Designing a nanobody against phytoene dehydrogenase

The target is a phytoene dehydrogenase from Eubacteriales, possibly just one domain of the protein.

Target sequence: MTTDNGPCVIVTFHTTAEAMATEKICRKNEIEGRLISVPRNLSADCGIAWKGPKKTRKRLEEALETNRIEFDGVYEMVF

Starting nanobody: QVQLVESGGGLVQAGGSLRLSCAASGRTDSTRGMGWFRQAPGKEREFVAAINLLRDTTYYADSVKGRFTISRDNAKNTVYLQMNSLKPEDTAVYYCAAKFSSLNLDIPRRYKYWGQGTQVTVSS

This is the structural model for those sequences.
């Protein structure tokens, strides 16, 4: 797996459905990122997380809220 | 990690008022929902009030509407619950909670961080 080690935002989810919905709305709204396995230093109910550039965090959070997609956590890190 | 510490609980006569405070520390810049829940002995934890930190909107359980007010200070690290016209049925341990998402603010299982609770006792 190729990992970008620059600053990023990671979103964790309660369910796979939340993760899939996030990917769908991000692609529709051209929000950069992809689904990944949850990083080992994070705890989440779902083993799939969203990873995108740190600069997209605000757009991402607003898109999730507007589309009523619940999530578990949001983390900024180098990953 | 977000740590939450409640204060302001106590004993008060029916009809009185109390103001609860919830001081948040740690990674507070990522939280988008904060709320108050309460649990009376032998009962499940129930929703009291919450604030959507993304839109600054507030939500209340029907049993407290018009009597309780949730607010936050401009520093964004403290949330308050002003409780007026208190009734004996408001007697409970009050918990502050925080979550990353601004959705489903009335569902306790969706909250990631919880305080230790503060006792509120309303005498007849």
């Amino acid at each position: 797996m190729t990992t970008d080690n620059g600053p990023c935002v990671i979103v964790t989810f309660h369910t796979t459905a939340e993760a899939m919905a996030t990917e769908k709305i991000c692609r529709k709204n051209e929000i950069e990122g992809r689904l990944i396995s949850v990083p080992r230093n994070l705890s989440a109910d779902c083993g799939i997380a969203w990873k995108g550039p740190k600069k997209t965090r605000k757009r991402l959070e607003e898109a999730l809220e507007t589309n009523r997609i619940e999530f578990d956590g949001v983390y900024e890190m180098v990953f | 990690q977000v740590q939450l510490v409640e204060s302001g609980g106590g004993l008060v006569q029916a009809g009185g008022s109390l103001r609860l405070s919830c001081a948040a520390s740690g990674r507070t810049d990522s939280t988008r929902g904060m709320g108050w829940f309460r649990q009376a002995p032998g009962k499940e934890r129930e929703f009291v009030a919450a604030i959507n930190l993304l839109r600054d909107t507030t939500y209340y359980a029907d049993s407290v509407k018009g009597r309780f007010t949730i607010s936050r200070d401009n520093a964004k690290n403290t949330v308050y619950l002003q409780m007026n016209s208190l009734k004996p049925e408001d007697t409970a341990v009050y918990y502050c909670a925080a979550k990353f998402s601004s959705l489903n603010l009335d569902i306790p299982r969706r909250y990631k961080y919880w305080g230790q609770g503060t006792q509120v006792t309303v005498s007849s």

The site on the target spans helical residues R57, E61, L64 and E65, loop residues H14 and R68 to F71, and a strand from D72 to Y75. It mixes acidic side chains with a few basic and nonpolar ones.

All structures and binding changes here come from computation, with no laboratory measurement. Numbering runs sequentially along each chain and follows no antibody scheme. Every mutation is in the nanobody, and each candidate is built on and compared with the current lead, initially the starting design.

1. What does S101A do in CDR3? Computed binding stays about level, so the current lead is kept. Alanine loses serine's hydrogen bond to target E70 but still rests against F71. The hydroxyl appears dispensable, perhaps because other binder residues also engage E70.

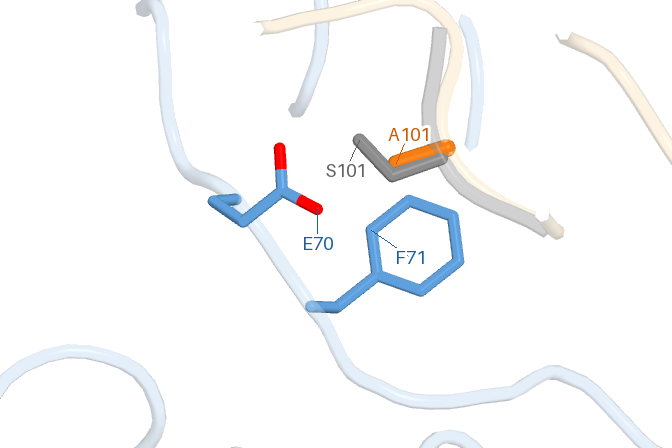
S101A beside target E70 and F71, with the old side chain gray, the new one orange and target residues blue, as in all close-ups. Throughout, dashed lines are the polar contacts of just the one model drawn; the text follows the consensus of the predictions, so the two can differ.

2. How does N104K, also in CDR3, fare? It is predicted to bind about equally well and is not retained. Asparagine's hydrogen bond to target E70 gives way to simple packing, with no salt bridge despite the opposite charges. Binder S101 also loses its bond to E70, while F100 gains contact with target D72.

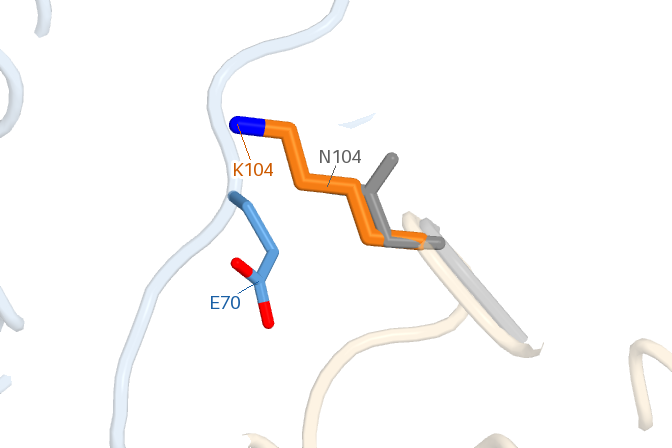
N104K with target E70.

3. What follows from F100L in CDR3? The candidate is a poorer predicted binder and is dropped. Phenylalanine lies against target G73 and Y75, whereas the leucine variant cannot be placed reliably. A flat ring may fit over this strand better than a branched chain, particularly where glycine leaves the backbone exposed.

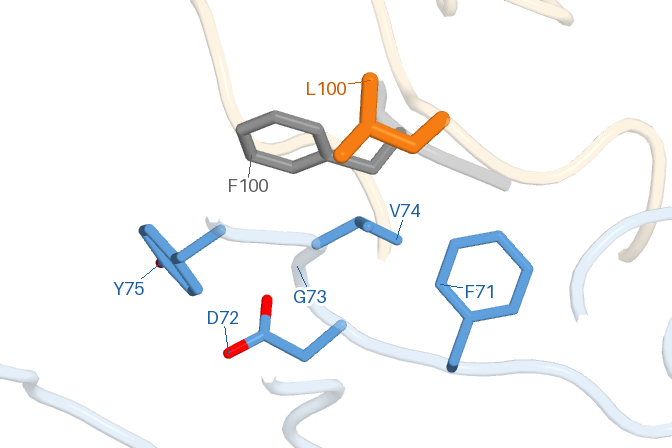
F100L with the target stretch from F71 to Y75.

4. How do S30R in CDR1 and K99R in CDR3 work together? Computed binding goes down sharply, and both are discarded. In the current lead, S30 hydrogen-bonds to target R57 and K99 forms a salt bridge with E70. The variant's placement is uncertain. Repulsion from R57 or a bulkier group near E70 could be responsible, but the two cannot be separated.

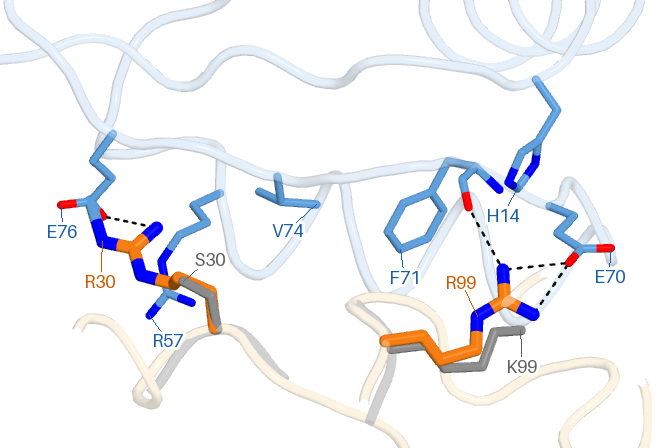
S30R and K99R with target H14, R57, E70, F71, V74 and E76.

5. What is the effect of L54N in CDR2? Expected affinity hardly moves, and leucine stays. Where leucine only grazes target E65, asparagine hydrogen-bonds to it. Binder S101 and N104 gain packing on E70, but R32 loses both its salt bridge to E61 and its proximity to the like-charged R57. These changes may offset one another.

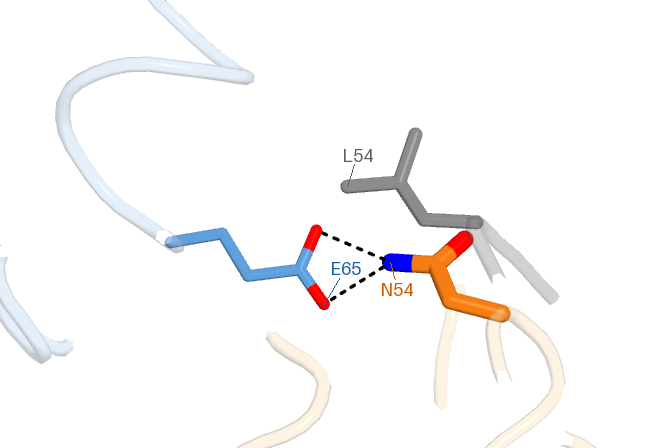
L54N with target E65.

6. What happens with R27H and R32G in CDR1? Predicted binding is much the same, and neither is kept. R27 only brushed target V74 and Y75, while R32 paired with E61 but sat near positive R57. Neither replacement makes a lasting contact. Binder N52 gains a hydrogen bond to E65, and R110 loses its E18 salt bridge and E70 packing. The two CDR1 arginines seem nonessential.

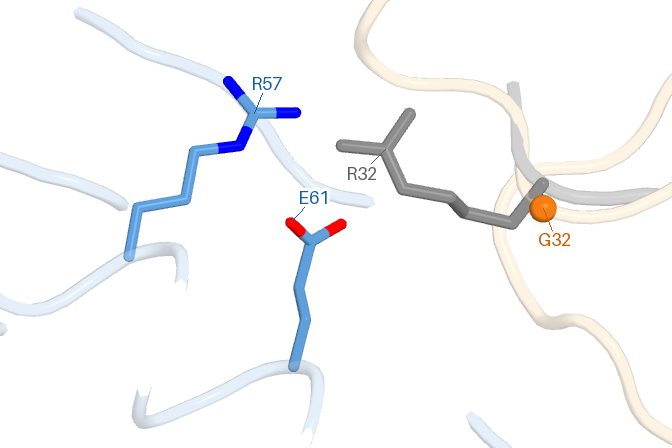
R32G with target R57 and E61.

7. Where does S102Y in CDR3 take the design? It is predicted to bind worse, so serine remains. Serine makes only faint contact with target E65, and no dependable arrangement emerges with tyrosine. There may be too little room for a ring beside the helix.

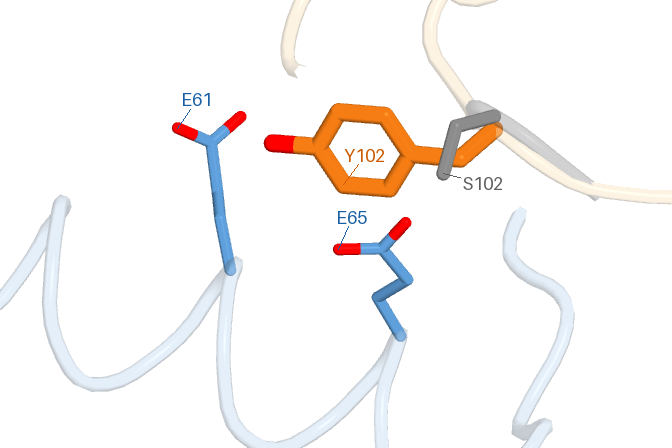
S102Y with target E61 and E65.

8. How does the CDR3 mutation L103F compare? Computed binding is essentially unchanged, as is the current lead. Phenylalanine keeps leucine's packing on target R68, I69 and E70 and also reaches E65, while binder R32 is no longer close to R57. This patch seems to accept a larger nonpolar group without rewarding it.

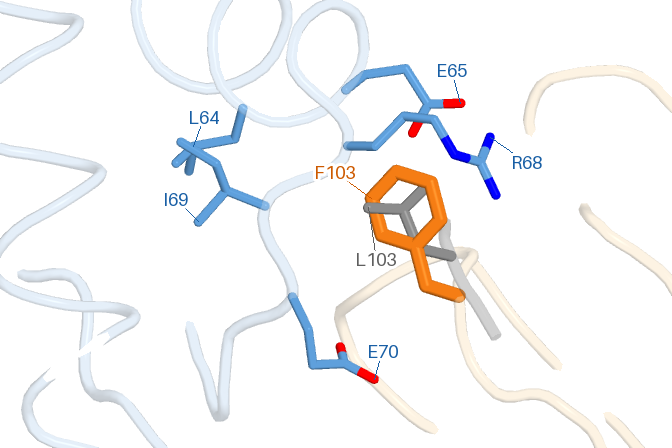
L103F with target L64, E65, R68, I69 and E70.

9. What about S101K in CDR3? It is expected to reduce affinity greatly and is rejected. Serine touches target E70 and F71, but the lysine variant has no trustworthy bound arrangement. Since alanine is tolerated, the likely problem is fitting a long, charged chain into a tight space, even near acidic residues.

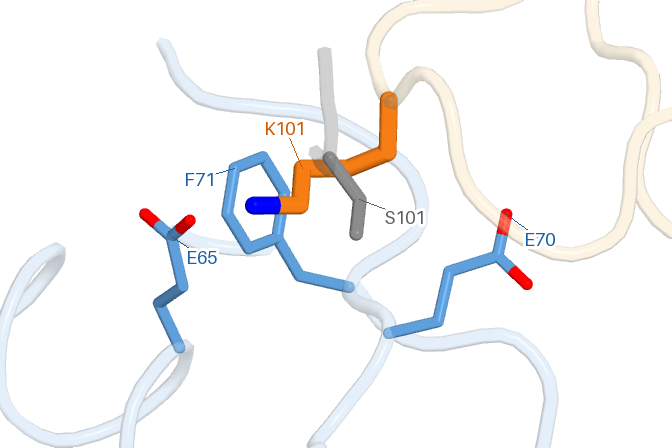
S101K with target E65, E70 and F71.

10. What comes of pairing R32E in CDR1 with F100T in CDR3? The result is a far poorer predicted binder and is set aside. Its position on the target is unresolved. Glutamate would put a negative charge where arginine paired with target E61, and threonine removes the ring lying on G73 and Y75. The latter echoes F100L, but either mutation could contribute.

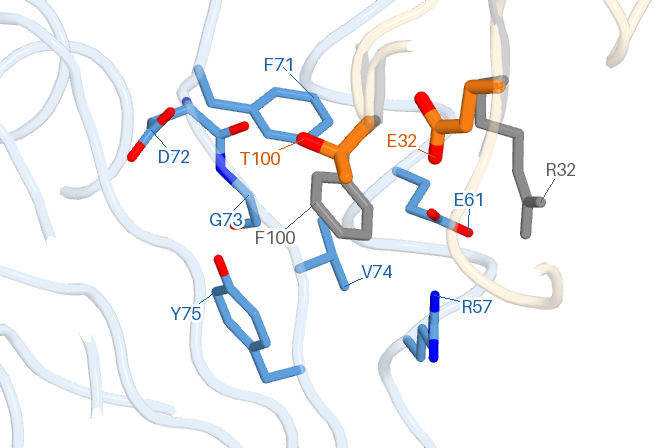
R32E and F100T laid onto the earlier design's pose, with target R57, E61 and F71 to Y75.

11. How do N52E and L54I fare in CDR2? Computed binding holds roughly steady, and neither is adopted. Both original residues skim target E65; isoleucine now packs against it, while glutamate finds no stable partner. Among other shifts, binder R27 gains a salt bridge to E76, R32 loses its bridge to E61, and F100 leaves Y75.

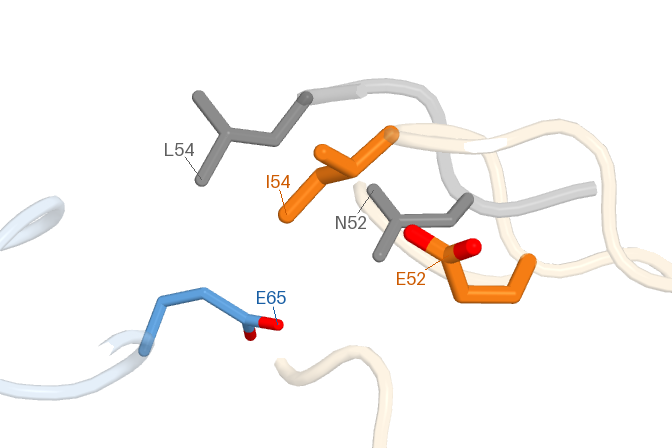
N52E and L54I with target E65.

12. What does L103M do in CDR3? It is a comparable predicted binder, so leucine is kept. Methionine covers the same target residues, R68, I69 and E70, consistent with a patch that accepts several nonpolar shapes. Added packing by binder F100 on D72, and by S101 and N104 on E70, brings no clear benefit.

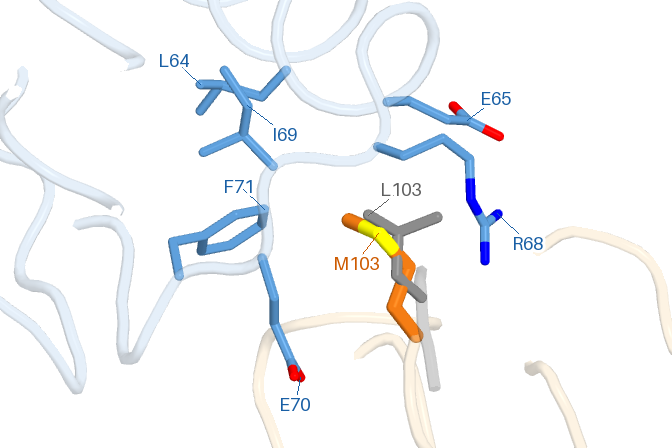
L103M with target L64, E65 and R68 to F71.

13. What results from N104P in CDR3? Computed binding goes down steeply, and the mutation is dropped. Asparagine hydrogen-bonds to target E70, while the proline variant cannot be positioned with confidence. Lysine gave up that bond without penalty, so proline's rigid backbone, which lacks an amide hydrogen, more plausibly disturbs the loop.

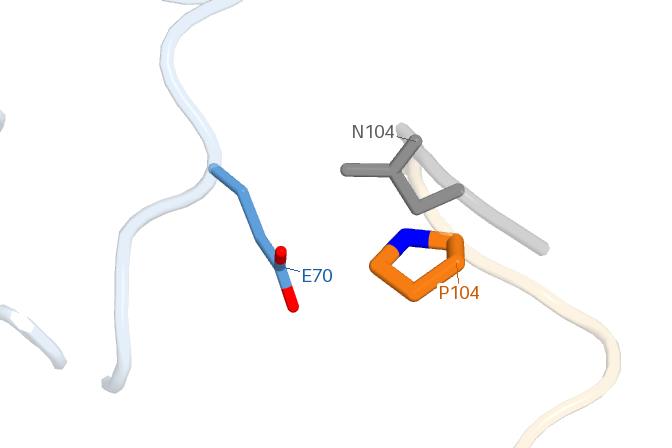
N104P with target E70.

14. How does R110I, late in CDR3, compare? It is predicted to bind better and becomes the current lead. Isoleucine gives up arginine's hydrogen bond to target H14 and salt bridge to E18, yet still packs on H14 and E70. Binder F100 also gains contact with D72. A compact nonpolar chain may provide this packing at less cost than a flexible, strongly hydrated one.

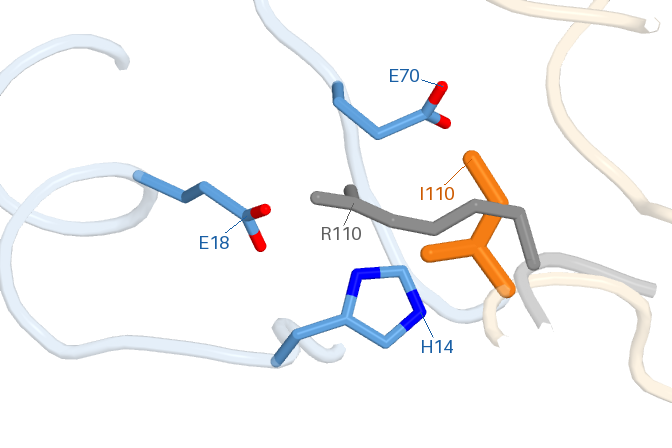
R110I with target H14, E18 and E70.

15. With I110 in place, what does L103Y do in CDR3? The candidate is predicted to bind much worse and is discarded. Tyrosine preserves leucine's packing on target E65, R68, I69 and E70 and adds hydrogen bonds to the backbone of L64 and I69. Binder N104 gains packing on E70, while F100 loses D72. These contacts do not explain so large a drop. Phenylalanine was tolerated in the earlier design, so burying the hydroxyl may be costly.

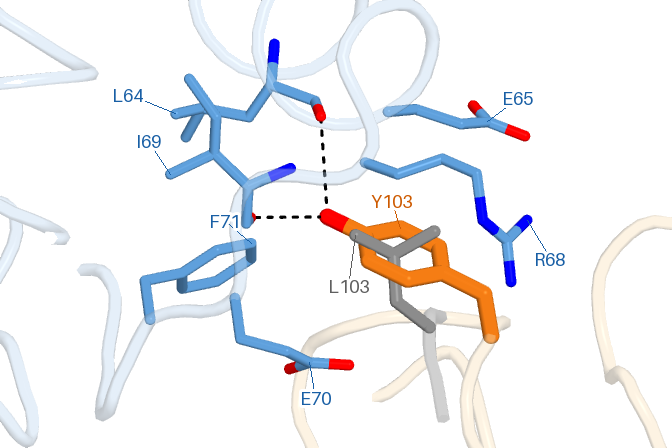
L103Y with target L64, E65 and R68 to F71.

16. What is the effect of F100H in CDR3? It is expected to enhance affinity and joins R110I in the current lead. Phenylalanine lay along the target from F71 to Y75. Histidine keeps all of that packing except D72 and hydrogen-bonds to the V74 backbone, while binder K112 gains a hydrogen bond to Y75. Unlike leucine or threonine, histidine retains a flat ring, and its nitrogens seem to suit the exposed strand.

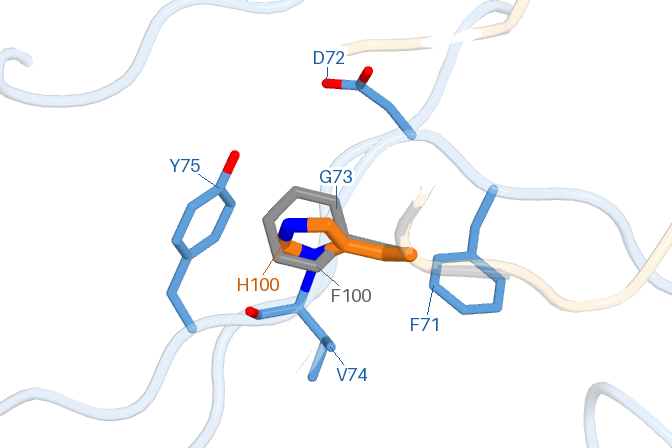
F100H with the target stretch from F71 to Y75.

17. What does K99H bring to CDR3? Computed binding goes down heavily, so lysine stays. Its salt bridge with target E70 is replaced by glancing contacts with E70, F71 and D72. Binder S30 also loses its bond to R57, and I110 its packing on E70. Histidine is shorter and mostly neutral; as the candidate containing K99R also fared poorly, lysine's particular shape may matter alongside its charge.

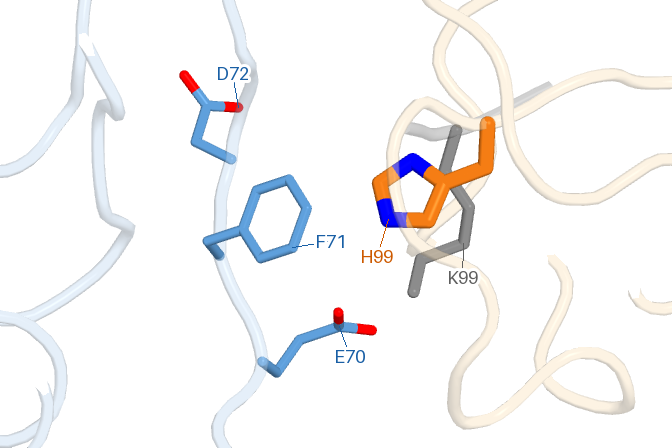
K99H with target E70, F71 and D72.

18. How do R27N and S30P work together in CDR1? Computed binding goes up, and both enter the current lead. Asparagine loses arginine's slight contact with target E76. Proline gives up serine's hydrogen bond to R57 and only grazes R57 and V74, while binder H100 loses packing on V74 and Y75. The contacts do not account for the gain. Proline might stiffen the loop, but neither mutation is tested alone.

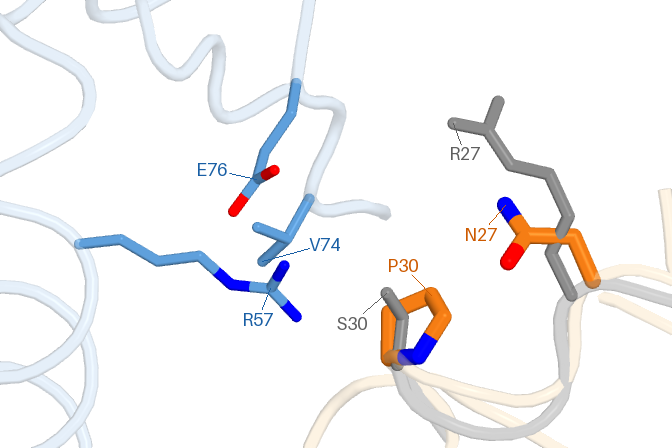
R27N and S30P with target R57, V74 and E76.

The best design overall carries R27N, S30P, F100H and R110I. It is predicted to bind far better than the start, with a confidently modelled interface.

Final nanobody: QVQLVESGGGLVQAGGSLRLSCAASGNTDPTRGMGWFRQAPGKEREFVAAINLLRDTTYYADSVKGRFTISRDNAKNTVYLQMNSLKPEDTAVYYCAAKHSSLNLDIPRIYKYWGQGTQVTVSS

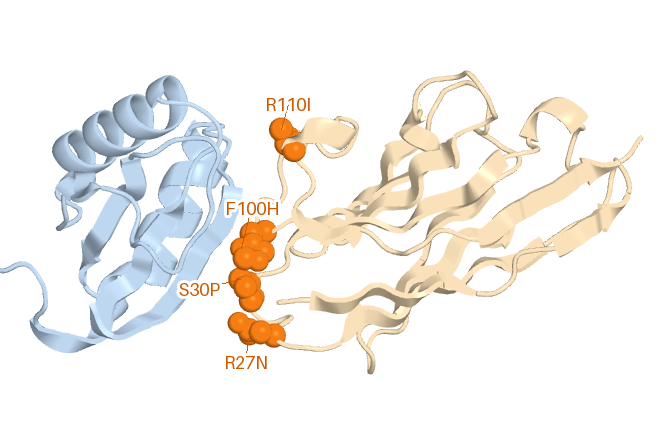
The final complex, with the target pale blue, the binder pale orange and side chains that differ from the start as orange spheres.

For this target, the predictions favor an interface carried by CDR3. They favor lysine at binder position 99 to pair with target E70, and a flat ring at 100, preferably histidine, to lie on F71 and G73 and bond to the V74 backbone. Small residues suit 101 and 102, where the final serines hydrogen-bond to E70 and E65. Position 103 takes leucine, methionine or phenylalanine against R68 to E70, position 104 accepts asparagine or lysine, and 110 prefers isoleucine to arginine against H14 and E70.

Around this core, binder D29, R32, R55 and K112 form salt bridges with target R57, E61, E65 and D72, respectively, although the R32 bridge appears dispensable. N27 and P30 are favored as a pair.

The predictions disfavor histidine at 99, leucine at 100, lysine at 101, tyrosine at 102 or 103, and proline at 104, along with the combinations S30R with K99R and R32E with F100T. On this surface, they appear to reward fit more than extra charges or hydrogen bonds alone.